The target is 50S ribosomal protein L6.

Target sequence: MVENLVTGVTQGFKKELDITGVGYRANMQGNTLRLALGYSHDVSYEQPAGIKITTPSARNDVIVIEGNDAQQVGQVAAEIREFRGPEPYKGKGVRYRGEFIFRKEGKKK

Starting nanobody, numbered sequentially along the chain: QVQLQESGGGLVQPGGSLRLSCAASGTDLSIHMVGWYRQAPGKERELVASISSEGNKAYAESVEGRFTISRDNVKNTLYLQMNSLKPEDTAMYYCRDADTDSWGQGTQVTVSS

Structure prediction before any mutation:
């Protein structure tokens, strides 16, 4: 009789964010995520303990959030997306990778 | 029913200080992402500062080191301490609870020499 020893493997958790918009970008400067999101100023976000943020794209249009606590990873991703979520009219903003954005036609208030 | 009420705005000289308050009811700010936005005439509303349920903070670079966001969980109130105010800080300031997508009515801050 063959007995398999199954060891539970806890893998790290990952969320990826895409940035859309002319001049919109993000990069890490030390422990600080710096985001240009079309405001009159950049946004600075300090990397939380237990979270690793990277910006691997040469265009600085991707943010990767990793950690060993899925809830924390999801929460950090949601926090960053909230700085400028996707706009229905033009689709600019920070979105989860693969997120569908319905774009409205016509004037946006 | 969620209600957010800002207060503490006013007219102040450059270099002065103000403390904005946002009293909340119908929601628990301690477990939500909350923040301050501002809108100057002719401009879009922009993020000034935010604080997450975990206490993670973000600031606009133009206010970093001058403004401090904080939250009093006992009073269910969000604060923005604004120091070294400049004329470019003139705007209507709004409190937001991102989890409920709720906004306050705003409080005017005017920095004029």
């Amino acid at each position: 009789m063959v007995e398999n020893l199954v060891t539970g493997v806890t893998q790290g958790f990952k969320k990826e964010l895409d940035i859309t918009g002319v001049g919109y970008r993000a990069n890490m400067q030390g422990n600080t995520l710096r985001l240009a999101l079309g405001y009159s100023h950049d946004v600075s976000y300090e990397q939380p303990a237990g979270i690793k943020i990277t910006t691997p794209s040469a265009r600085n249009d991707v943010i990767v959030i990793e950690g060993n606590d899925a809830q924390q990873v999801g929460q950090v991703a949601a926090e960053i997306r909230e700085f400028r979520g996707p706009e229905p009219y033009k689709g600019k903003g920070v979105r989860y990778r693969g997120e569908f954005i319905f774009r409205k036609e016509g004037k946006k208030k | 029913q969620v209600q957010l009420q800002e207060s503490g705005g006013g007219l102040v000289q450059p270099g002065g200080s103000l403390r904005l308050s946002c009293a909340a009811s119908g929601t628990d700010l301690s477990i939500h992402m909350v923040g301050w936005y501002r809108q100057a005439p002719g401009k879009e509303r922009e993020l000034v500062a935010s604080i997450s349920s975990e206490g993670n903070k973000a600031y606009a670079e133009s206010v970093e080191g001058r403004f401090t966001i904080s939250r009093d969980n006992v009073k269910n109130t969000l604060y923005l301490q604004m120091n070294s105010l400049k004329p470019e800080d003139t705007a209507m300031y709004y409190c937001r609870d991102a989890d409920t997508d709720s906004w306050g009515q705003g409080t005017q801050v005017t920095v004029s020499s």

All structures and binding outcomes here are computed, not measured.

## Candidate 1: M33I

Binder Met33, in CDR1, rests against Glu79, Glu82 and Phe83 on a target helix. The M33I variant is predicted to associate more readily than the starting design and becomes the current lead. Ile33 keeps both glutamate contacts and trades target Phe83 for Ala78. A stiffer, branched hydrophobic side chain may sit better on this helix.

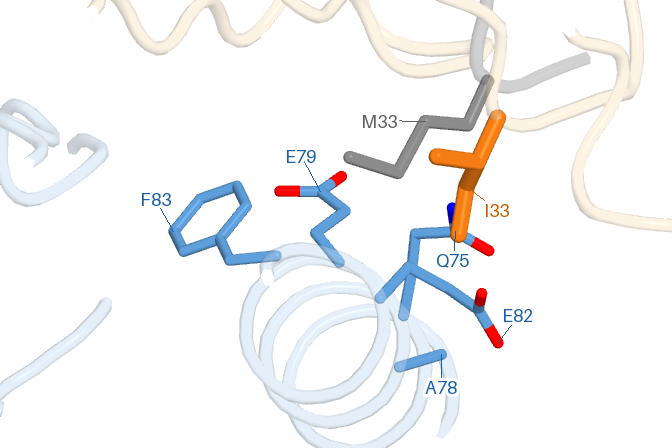
M33I near target Ala78, Glu79, Glu82 and Phe83, with the old side chain gray, the new one orange and target residues blue. Each close-up shows one of several predicted models, with close polar atoms joined by dashes; some don't hold up in repeat predictions, and the text doesn't count them.

## Candidate 2: S52K

In CDR2, Ser52 lies against target Glu79 and hydrogen-bonds to it. Modeling suggests that S52K greatly loosens binding, so the lead stands. No reliable bound arrangement emerges. Lysine complements the glutamate's charge, but probably lacks room.

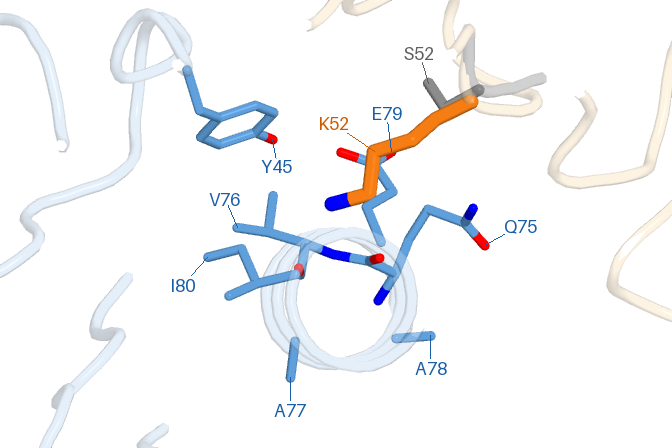
S52K laid onto the earlier design's pose, near target Tyr45, Gln75 and Glu79.

## Candidate 3: S50V and N56R

Both mutations are in CDR2, where Ser50 grazes target Phe83, while Asn56 contacts target Tyr45 and Pro48 and hydrogen-bonds to Glu79. With the pair, predicted affinity falls sharply, and neither is kept. Val50 now presses on Phe83, and Arg56 retains Pro48 and forms a salt bridge with Glu79. However, binder positions 56 and 58 both lose Tyr45. That loss may outweigh the gains, though neither mutation is isolated.

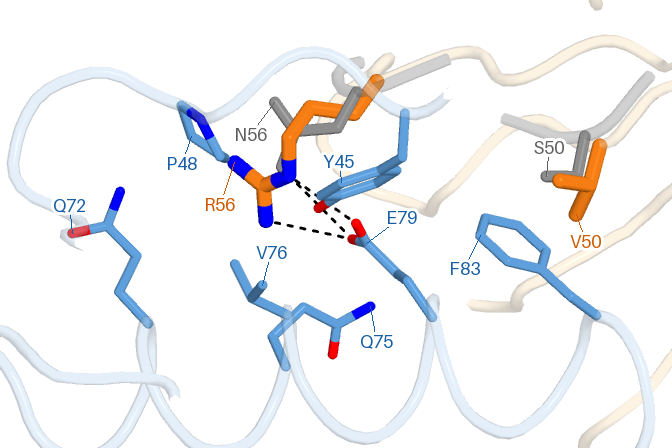
S50V and N56R with target Tyr45, Pro48, Glu79 and Phe83.

## Candidate 4: S52R

Arginine replaces binder Ser52, a hydrogen-bond partner of target Glu79. This variant is predicted to associate far less readily than the current lead and is dropped. It cannot be placed with confidence, which again suggests that a long side chain crowds the helix.

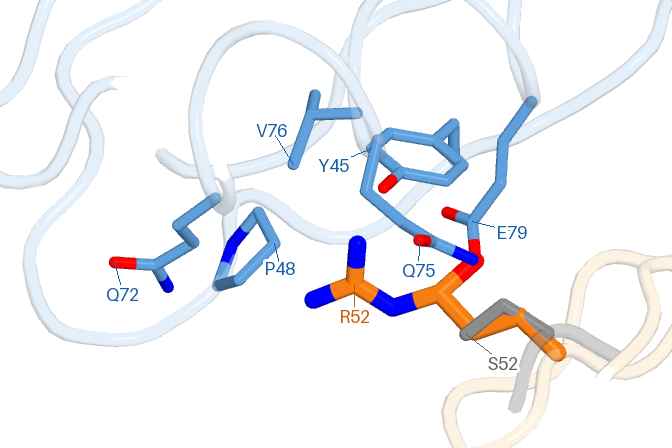
S52R with target Tyr45, Gln75, Val76 and Glu79.

## Candidate 5: I31T and E54D

Ile31 in CDR1 has no consistent target contact, and Glu54 in CDR2 only brushes target Gln72. The modeled complex suggests that the pair leaves binding about the same, so the lead is unchanged. Thr31 also lacks a steady partner, and Asp54 just reaches target Gln75. Both side chains seem too peripheral to matter much.

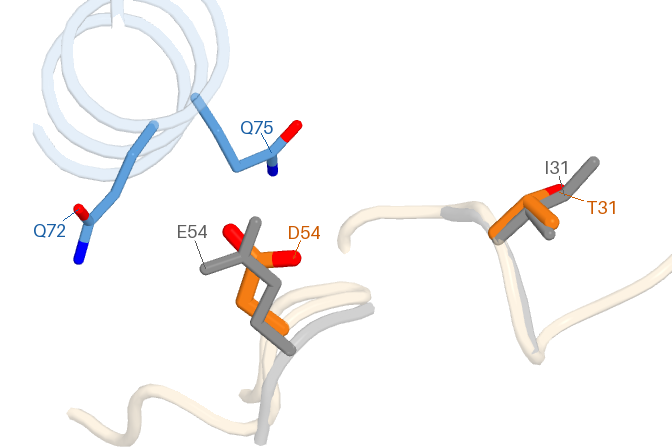
I31T and E54D with target Gln72 and Gln75.

## Candidate 6: R96L

Arg96, in CDR3, forms a salt bridge with target Glu82. With R96L, predicted affinity drops steeply, and arginine stays. The variant has no dependable pose. Leucine is shorter and uncharged, so it plausibly leaves the acid without a partner.

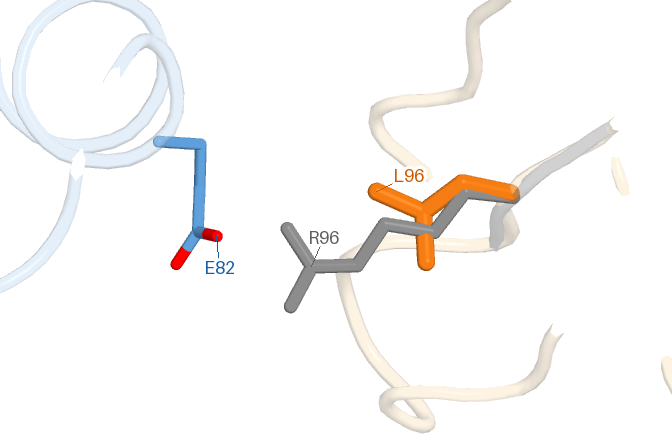
R96L laid onto the earlier design's pose, near target Glu82.

## Candidate 7: I33T

Binder Ile33 sits against target Ala78, Glu79 and Glu82. The I33T variant is expected to associate much less readily than the current lead and is set aside. Its placement is uncertain. Threonine keeps the branching but is smaller and more polar, so this site probably needs nonpolar bulk against the alanine and the glutamates' methylene groups.

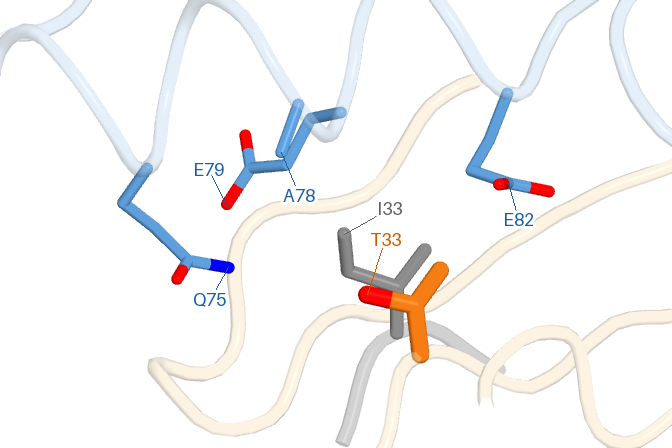
I33T with target Ala78, Glu79 and Glu82.

## Candidate 8: S52T

S52T adds a methyl group to binder Ser52, whose hydroxyl bonds to target Glu79. Modeling suggests much looser binding, and the lead is retained. No convincing pose results, even though the hydroxyl remains. Apparently one extra methyl is already too much here.

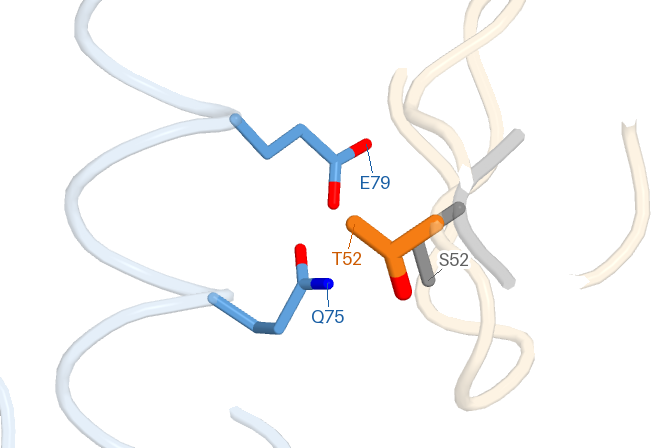
S52T beside target Gln75 and Glu79.

## Candidate 9: N56Q

Binder Asn56 touches target Tyr45 and Pro48 while hydrogen-bonding to Glu79. With N56Q, computed affinity falls far below the lead's, so asparagine stays. The bound arrangement is unresolved. Glutamine carries the same amide one carbon farther out, suggesting that reach matters as well as chemistry.

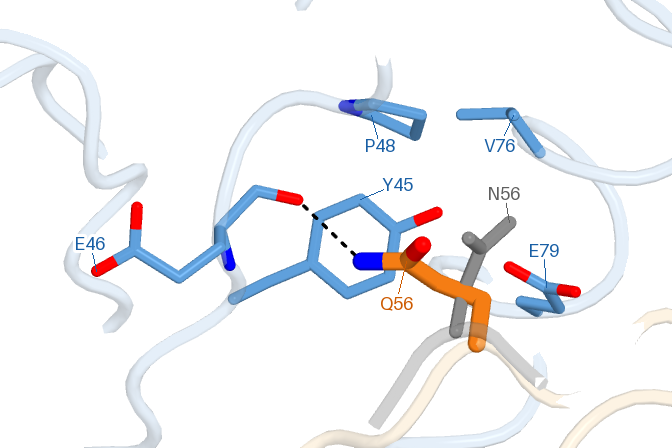
N56Q with target Tyr45, Pro48 and Glu79.

## Candidate 10: E54L and A98S

Binder Glu54 skims target Gln72, and Ala98 in CDR3 rests on target Glu82. The double variant is predicted to associate more readily and becomes the current lead, carrying both mutations alongside M33I. Leu54 lies against target Gln72 and Gln75, Ser98 keeps the Glu82 contact, and binder Asn56 gains packing against target Glu79. Leucine may help by covering the glutamines and removing a negative charge near an acidic helix, but its contribution cannot be separated from the serine's.

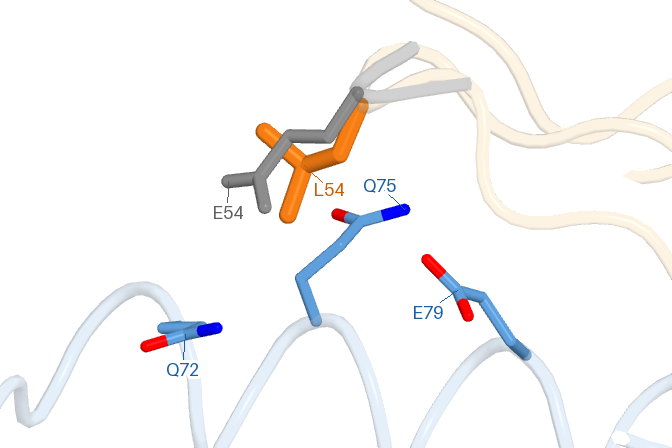
E54L with target Gln72, Gln75 and Glu79.

## Candidate 11: S52G

S52G removes the side chain of binder Ser52, which contacts and hydrogen-bonds to target Glu79. The modeled complex suggests that this tightens binding, and the mutation joins the lead. Gly52 makes only glancing contact with target Gln75 and Glu79. Elsewhere, target His41 gains a hydrogen bond from binder Glu46 and a contact with binder Ala60, while losing its bond to binder Ser62.

The serine's hydrogen bond therefore looks dispensable. Together with the lysine, arginine and threonine results, this points to size as the constraint. Glycine's small volume or backbone freedom may let the nanobody settle better.

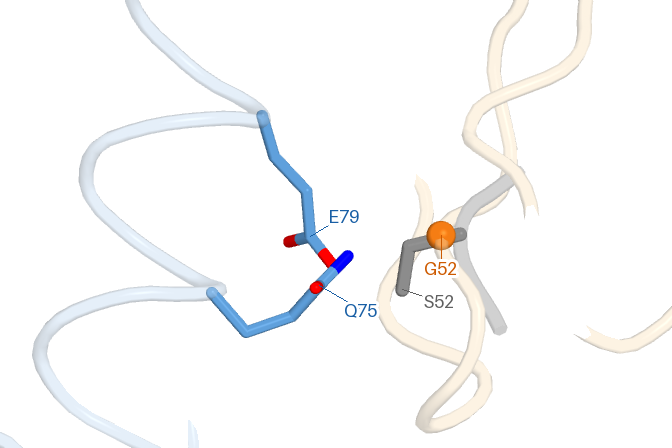
S52G beside target Gln75 and Glu79.

## Candidate 12: L54Y

Binder Leu54 covers target Gln72 and Gln75. With L54Y, predicted affinity stays about where it was, and the lead keeps leucine. Tyr54 holds both contacts and also reaches target Gln71. Extra contact at this polar edge seems to add little.

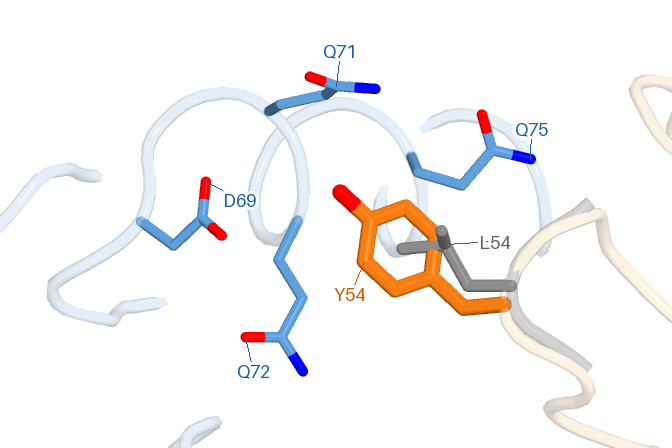
L54Y with target Gln71, Gln72 and Gln75.

## Candidate 13: R96F

In the current lead, binder Arg96 only lightly touches target Glu82. The R96F variant is predicted to associate far less readily and is discarded. Phe96 finds no consistent partner. Binder Glu46 also loses its packing against target Ser40 and its hydrogen bond to His41, and binder Ala60 loses its His41 contact. Arginine may help orient the nanobody through its charge, although its faint direct contact does not explain so large a loss.

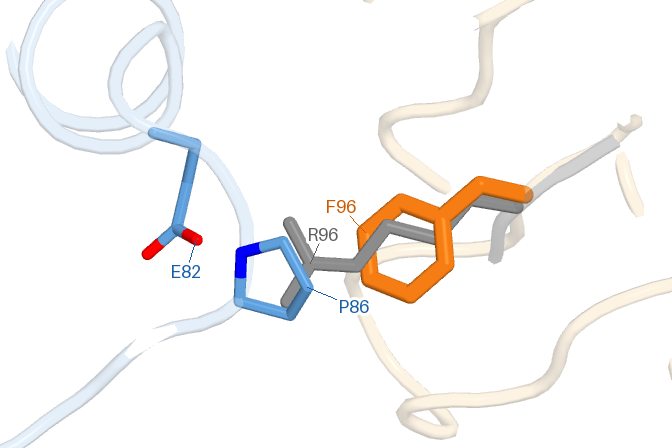
R96F with target Glu82 and Pro86.

## Candidate 14: N56L

Leucine replaces binder Asn56, which still meets target Tyr45 and Pro48 and bonds to Glu79. Modeling suggests that N56L severely weakens binding, so the lead stands. No trustworthy pose is found. Leucine has a roughly similar shape but no side-chain hydrogen-bond donor, which suggests that the amide matters.

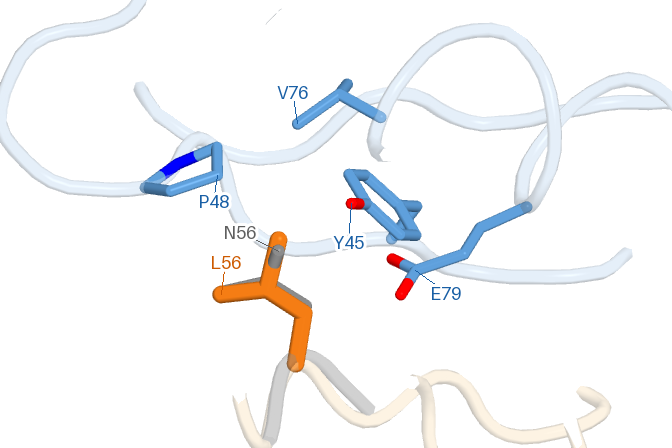
N56L with target Tyr45, Pro48, Val76 and Glu79.

## Candidate 15: N56T and S98N

Binder Asn56 spans target Tyr45, Pro48 and Glu79, while binder Ser98 lies against target Glu82. With these mutations, predicted affinity falls a long way, and neither is carried forward. Asn98 adds a hydrogen bond to Glu82, but Thr56 retains only Tyr45. Target His41 also loses its hydrogen bond to binder Glu46 and its contact with binder Ala60. Position 56 is the likelier cause, given the single mutations there, though this pair cannot establish that.

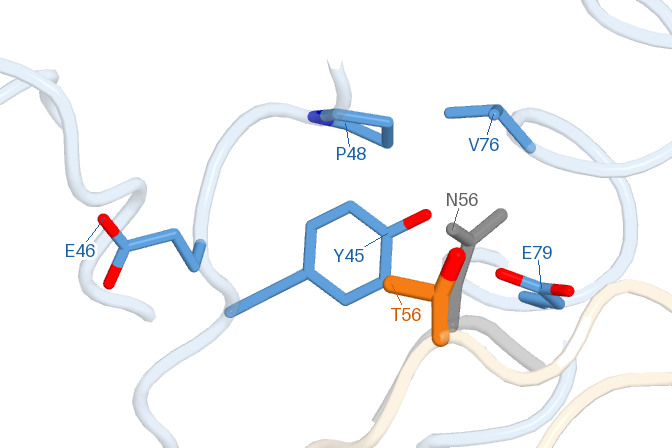
N56T with target Tyr45, Pro48 and Glu79.

## Candidate 16: S50W and N56P

Binder Ser50 just reaches target Phe83, and binder Asn56 links target Tyr45 and Pro48 with Glu79. The variant is expected to associate far less readily than the current lead and is not kept. It has no well-defined pose. Tryptophan may crowd the interface, while proline removes the amide and constrains the backbone, and either could be responsible.

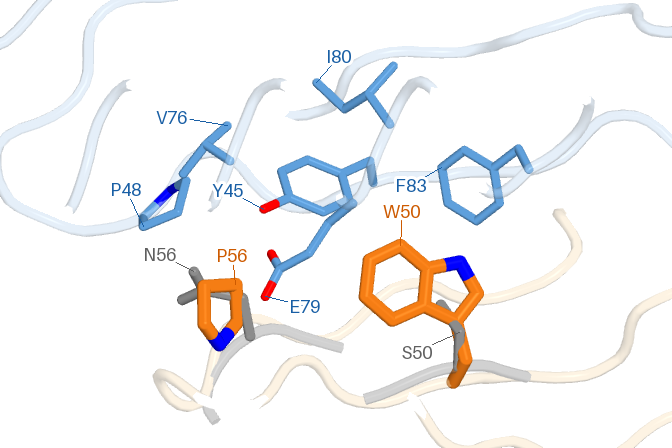
S50W and N56P with target Tyr45, Pro48, Glu79 and Phe83.

## The resulting design

Candidate 11 is the best overall. It carries M33I, S52G, E54L and A98S, and is predicted to bind far better than the starting nanobody, with a confidently modeled interface.

Final sequence: QVQLQESGGGLVQPGGSLRLSCAASGTDLSIHIVGWYRQAPGKERELVASIGSLGNKAYAESVEGRFTISRDNVKNTLYLQMNSLKPEDTAMYYCRDSDTDSWGQGTQVTVSS

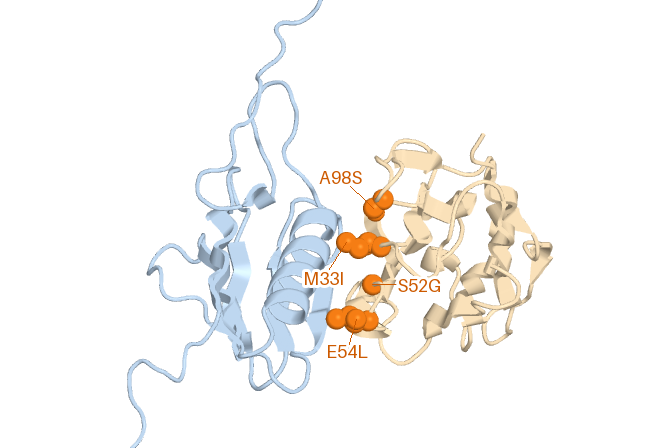
The whole final complex, with the target pale blue, the binder pale orange and side chains that differ from the start as orange spheres.

The predictions favor a binder that engages both the target helix from Gln72 to Phe83 and the neighboring loop and strand. The nanobody's framework does much of the latter job: Glu46 hydrogen-bonds to target Ser40 and His41, Leu47 nestles against target Tyr39, Val43 and Phe83, and Glu44 and Glu61 form salt bridges with target Arg84 and Arg34, respectively. In CDR2, Ala58 contacts target Tyr45 and Phe83, and Tyr59 pairs backbone to backbone with target Ser44. These positions are never mutated, so their importance is inferred from the structure alone.

Among the binder positions tested, the predictions favor hydrophobic isoleucine at 33, glycine at 52, asparagine at 56 to combine packing with a hydrogen bond to target Glu79, and arginine at 96 near target Glu82. Leucine or tyrosine suits position 54, at least alongside serine at 98.

They disfavor anything larger than serine at 52, a smaller polar residue at 33, hydrophobic replacements at 96, and changes to the length or chemistry of Asn56. A positive side chain near the acidic helix is no guarantee of better predicted binding, since it apparently also has to fit the space and preserve the surrounding contacts.